# Mutating a nanobody against a PqqD family protein

The starting design is a 118-residue nanobody directed at a PqqD family protein from Eubacteriales. All structures and binding outcomes described here come from computation, and none has been measured.

Target sequence: MRTNKDFVKRNIGGENILVAVGDASQIFNGMISLNTVASFIWDNVDECGDVDKLVKRVLETFEIDEETARKDVEGFTGEFMQLGMIIEN

Starting nanobody: QVQLQESGGGLVQAGGSLRLSCAASGTTDSIGFTGWYRQAPGKERELVAGIAKAGIKLYADSVKSRFTISRDNAKNTVYLQMNSLKPEDTAVYYCAARLRLGGEPDYWGQGTQVTVSS

Folding the sequences together gives this model.
């Protein structure tokens, strides 16, 4: 999996926001707000490339158990994919 | 299978605040996205804000920084906090649920009127 280049992350007023550029989103033309964990996952999608590596990266960064980390990674990457923000290889 | 009940609408002066509540019952674990939509007289219904199952939040440009969506999973309730209200926010506000994130909602509430006077 990899990030869609038509989405860029910006920090606006302390909030992490994904903004669609170009042809990116036919689902929703507006502001996409990411919490801390979702923002971290976004930043690591391209380097990690898969769920197992993302889970490992989350466990190294956050004090949570593996079951919770996997649920969050699978949940957020699934939502990113449904919104067209990440692409399967 | 899913029932949605809105509450919290009313009459408020410009600059004021309201909080809308959308209580869900039934097969709520199947909900992938809960959204607030509004429809002003003579206009099409539009998505105002939404929250996905894992927690990604969506906001229309017209309400960004003024409206905040949140969820209480213990109560199966989604809230829309509306601050700095303007007369153009006057509409019927609908809660709606989607089993998947994209596309059209699968379930709708009855709607609650919000009226912002100047």

Residues are numbered sequentially along each chain, not by an antibody convention. The nanobody binds in the model mainly through CDR2. Its A52, A54 and I56 gather around target E79, with A54 also meeting G75 and F76, and I56 meeting F76 and F80. The backbone at binder positions 53, 54 and 56 hydrogen bonds to E79.

Beside this helical surface, binder K57 and Y59 form backbone-to-backbone hydrogen bonds with target strand residues S33 and M31. Binder L58 rests against target F28, and framework K64 against M31. From CDR3, L101 contacts target E79, Q82 and L83, and its backbone hydrogen bonds to Q82.

Each variant is built from and compared with the template, the best design so far.

## A to V at position 54 and L to P at position 58

Changing A to V at position 54 and L to P at position 58 is predicted to weaken binding greatly. The variant cannot be placed reliably on the target. Valine may be too bulky where A54 meets target G75, F76 and E79, and proline may distort the backbone between the strand-pairing residues 57 and 59. Either could be responsible.

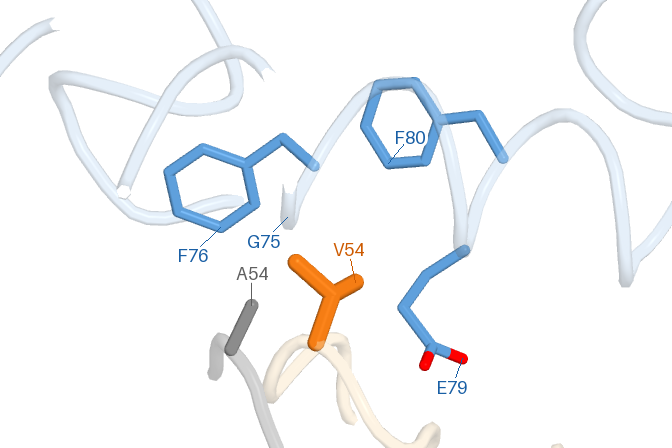
A to V at position 54 near target G75, F76, E79 and F80, with the old side chain gray, the new one orange and target residues blue. Dashes in these pictures mark polar contacts in a single prediction; the text follows the consensus of the predictions, so the two can differ.

## G to P at position 55

With G to P at position 55, the modelled interaction gets much weaker, and no dependable binding mode emerges. G55 only grazes target F76 and E79, but its neighbors hydrogen bond to E79. The loop probably needs a backbone shape that glycine allows and proline forbids.

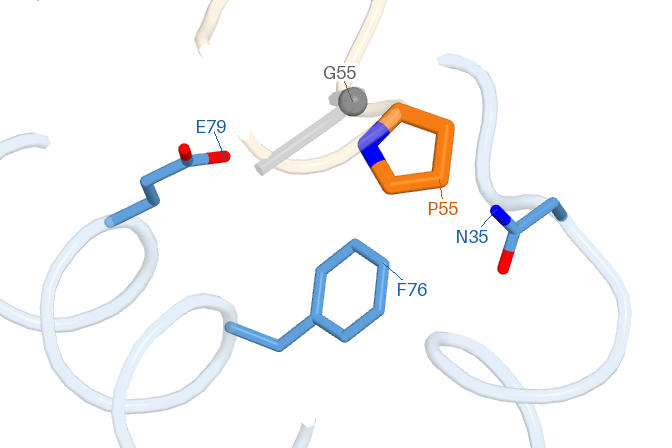
G to P at position 55, overlaid on the earlier pose, with target N35, F76 and E79.

## I to R at position 56 and R to G at position 100

The pairing of I to R at position 56 with R to G at position 100 is computed to be highly unfavorable, leaving the pose uncertain. R100 has only a glancing contact with target Q82, whereas I56 lies against F76 and F80. A charge among those aromatic rings is the likelier problem, although the mutations are not separated.

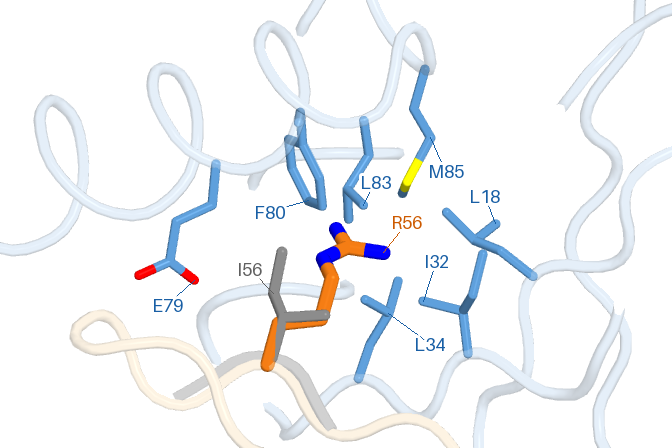
I to R at position 56, overlaid on the earlier pose, with target residues including L34, E79, F80 and L83.

## L to V at position 101

Shortening L to V at position 101 is predicted to strengthen binding, and this variant becomes the template. Valine keeps leucine's contacts with target E79, Q82 and L83, along with the backbone hydrogen bond to Q82. The contacts do not explain the gain, though a compact nonpolar group may settle more easily against the helix.

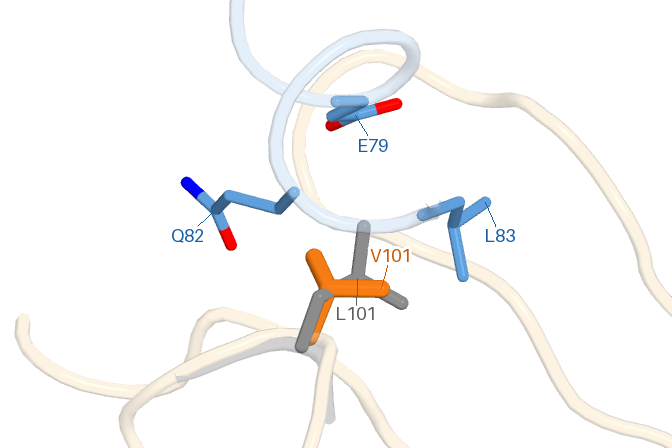
L to V at position 101, with target E79, Q82 and L83.

## K to L at position 57

The modelled interaction gets weaker with K to L at position 57, so the template is unchanged. Leucine preserves the backbone hydrogen bond to target S33 and adds packing against that residue. However, binder I56 loses a contact it makes with target L34 in the template, which may outweigh the addition.

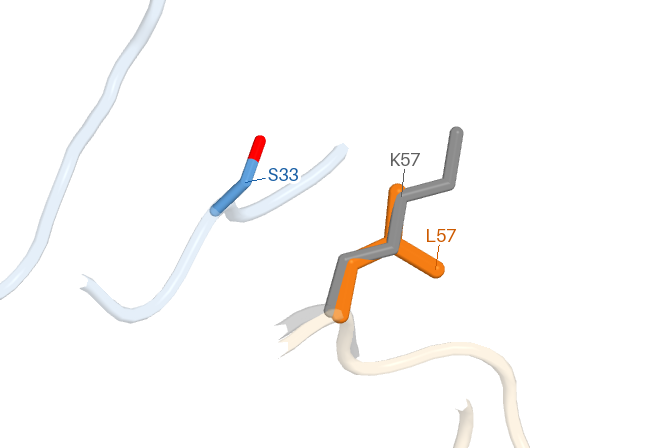
K to L at position 57, with target S33.

## K to L at position 57 and R to A at position 98

Combining K to L at position 57 with R to A at position 98 is predicted to strengthen binding greatly. Both mutations enter the template. L57 again lies against target S33, and binder R100 now settles against Q82.

Since L57 alone is computed to be unfavorable, the comparison points to A98. Neither arginine nor alanine here contacts the target consistently, so the effect is presumably indirect, perhaps letting CDR3 adopt a better-fitting shape.

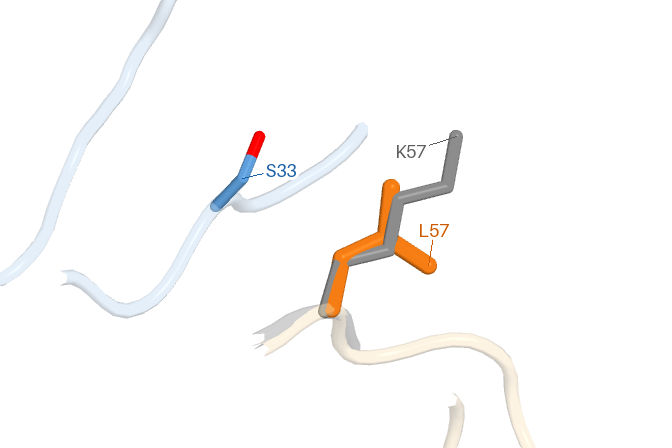
K to L at position 57, with target S33.

## R to E at position 100

Mutating R to E at position 100 leaves predicted binding essentially unchanged, and R100 stays. Both side chains lie against target Q82. Tolerance of a charge reversal suggests that this contact depends little on charge.

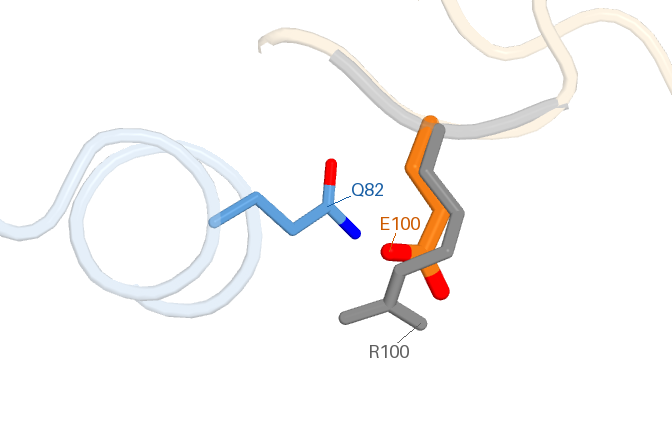
R to E at position 100, with target Q82.

## V to S at position 101

V to S at position 101 makes the modelled interaction much weaker. Serine keeps the backbone hydrogen bond to target Q82, adds another hydrogen bond to it, and still touches L83. Packing against E79 disappears, as do the contacts of binder L58 with target L83 and binder R100 with Q82. The extra hydrogen bond apparently cannot replace valine's nonpolar bulk.

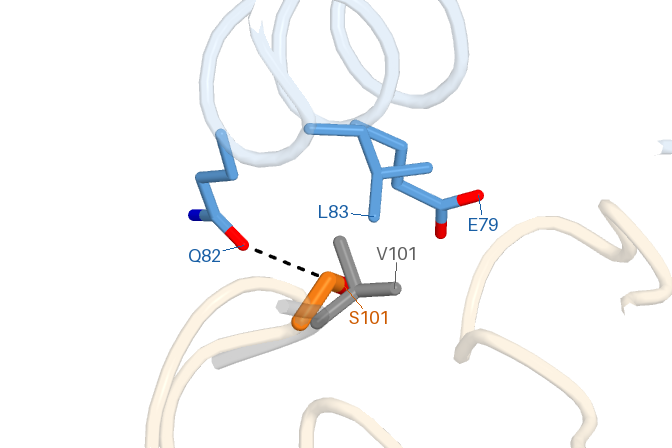
V to S at position 101, with target E79, Q82 and L83.

## V to K at position 101

Substituting V to K at position 101 is computed to be strongly unfavorable, and the complex has no trustworthy arrangement. Although the acidic target E79 is nearby, a long charged side chain seems poorly suited to valine's place beside L83.

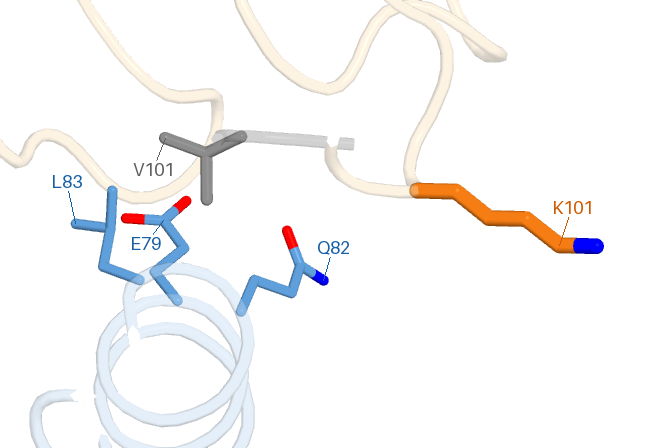
V to K at position 101, overlaid on the earlier pose, with target E79, Q82 and L83.

## K to H at position 53 and V to Q at position 101

Together, K to H at position 53 and V to Q at position 101 are predicted to weaken binding sharply. The docking becomes unreliable. K53 bonds to target E79 through its backbone, which histidine could in principle also do. Glutamine fits the pattern of polar residues faring poorly at 101, but histidine may contribute.

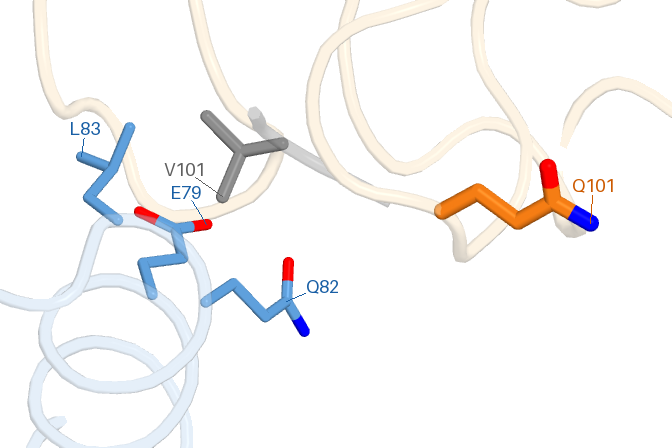
V to Q at position 101, overlaid on the earlier pose, with target E79, Q82 and L83.

## L to K at position 57 and V to L at position 101

Reverting L to K at position 57 and V to L at position 101 is computed to be roughly neutral, so the template stands. K57 keeps the backbone bond to target S33 without packing against it, and L101 makes the same contacts as valine. Binder Y59 gains contact with S33, while L58 loses target L83.

This variant differs from the start only by A98, yet it matches the template. That supports A98 as the main source of the predicted gain.

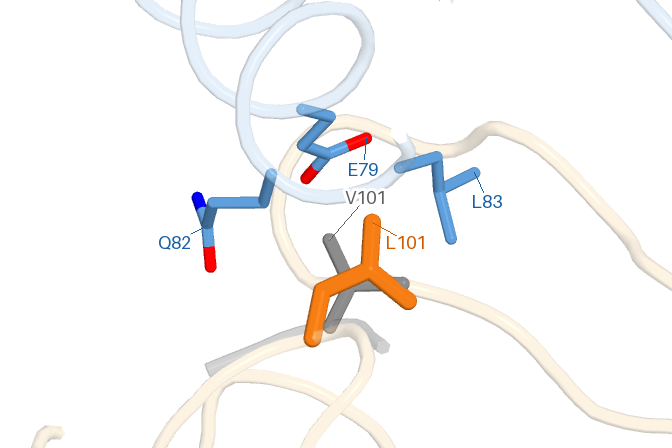
V to L at position 101, with target E79, Q82 and L83.

## A to V at position 52

A to V at position 52 is predicted to weaken binding severely, with no convincing placement on the target. A52 sits against target E79, beside the backbone groups that hydrogen bond to it. Two extra methyl groups probably crowd this arrangement.

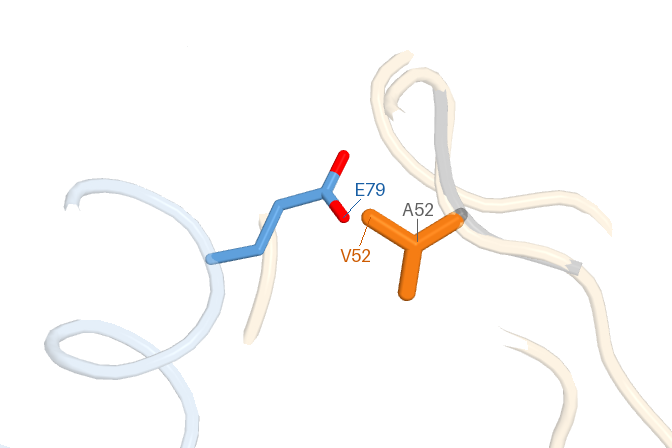
A to V at position 52, overlaid on the earlier pose, with target E79.

## I to H at position 56 and V to F at position 101

When I to H at position 56 accompanies V to F at position 101, the modelled interaction gets far weaker and the pose is unresolved. Histidine brings a polar ring to isoleucine's place among target L34, F76 and F80. Phenylalanine may be too large for the spot beside Q82 and L83. Their separate effects are unknown.

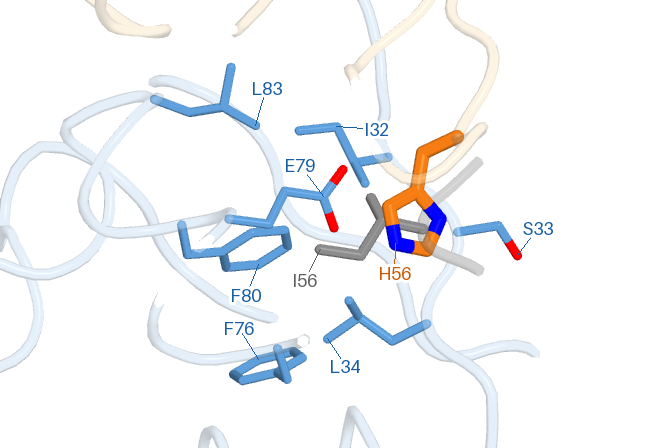
I to H at position 56, with target residues including L34, F76, E79 and F80.

## L to F at position 58

Enlarging L to F at position 58 is computed to be unfavorable. The ring keeps target F28 and reaches G30 and I32, but loses L83. Touching more residues brings no benefit here, possibly because leucine's shape better suits the space between the target's loop and helix.

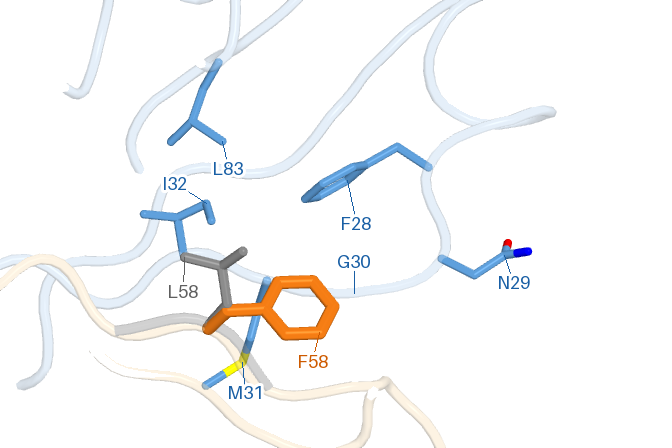
L to F at position 58, with target residues including F28, G30, I32 and L83.

## L to T at position 57

The modelled interaction gets much weaker with L to T at position 57. The backbone bond to target S33 survives, but packing against it is lost. Lysine also lacks that packing and is tolerated, so the contacts do not account for so large a drop.

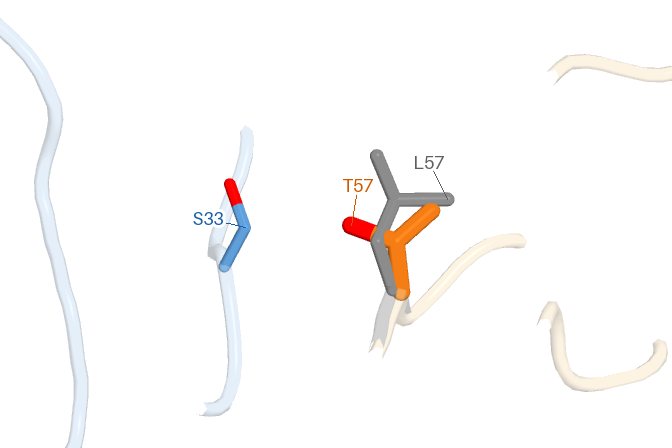
L to T at position 57, with target S33.

## L to I at position 58 and V to Y at position 101

L to I at position 58 with V to Y at position 101 is predicted to weaken binding substantially, and no well-defined complex results. Both original residues touch target L83. Isoleucine's earlier branching or tyrosine's bulk could disrupt this shared patch, and the variant cannot distinguish them.

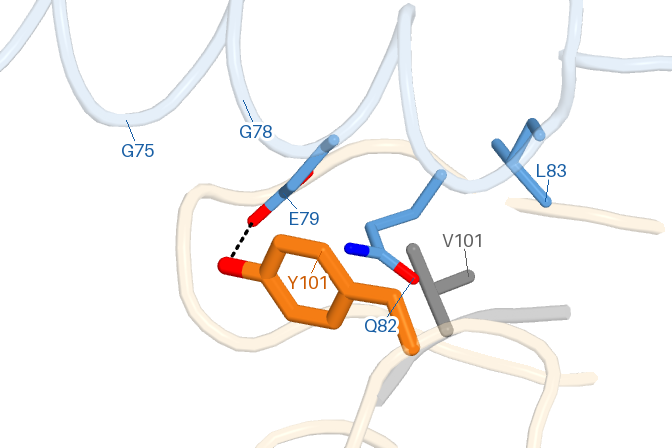
V to Y at position 101, with target G75, G78, E79, Q82 and L83.

## G to N at position 32

In CDR1, G to N at position 32 is computed to be unfavorable. Glycine brushes target E79, whereas asparagine makes no lasting target contact. Binder R100 loses its contact with Q82 and V101 its contact with E79, suggesting that the added side chain displaces CDR3.

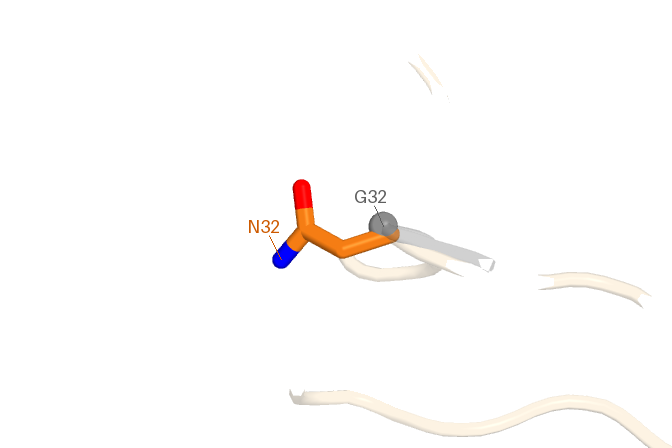
G to N at position 32, with no target residue close enough to be drawn.

## The resulting design and the target's preferences

The best design carries K to L at position 57, R to A at position 98 and L to V at position 101. Its predicted binding is much stronger than that of the start, with moderate confidence in the modelled interface.

Final nanobody: QVQLQESGGGLVQAGGSLRLSCAASGTTDSIGFTGWYRQAPGKERELVAGIAKAGILLYADSVKSRFTISRDNAKNTVYLQMNSLKPEDTAVYYCAAALRVGGEPDYWGQGTQVTVSS

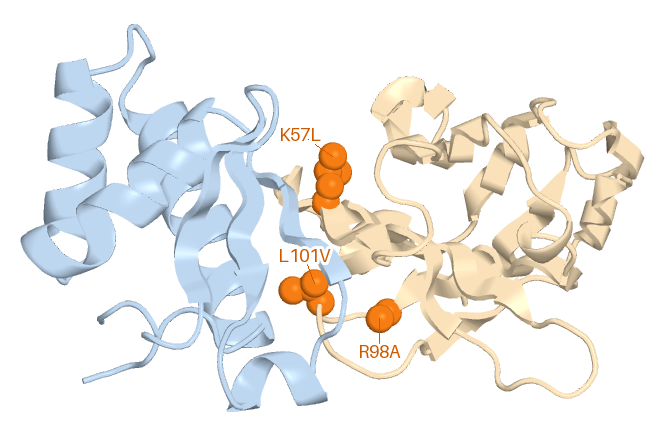
The whole final complex, with the target pale blue, the binder pale orange and side chains that differ from the start as orange spheres.

The predictions favor a compact CDR2 around target E79, with small residues at binder positions 52 and 54 and glycine at 55. They favor keeping the nonpolar I56 against target L34, F76 and F80, and L58 between F28 and L83, though positions 54 and 56 are changed only alongside other mutations. Binder positions 57 and 59 supply backbone pairing with target S33 and M31, with leucine or lysine accepted at 57.

In CDR3, the predictions favor valine or leucine at 101 against target E79, Q82 and L83, and alanine at 98 despite its lack of steady target contact. Position 100 accepts either charge. They disfavor added bulk at 32, 52 and 58, proline at 55, threonine at 57, and polar or charged side chains at 101. Aromatic residues at 101 also appear only in variants with much weaker predicted binding.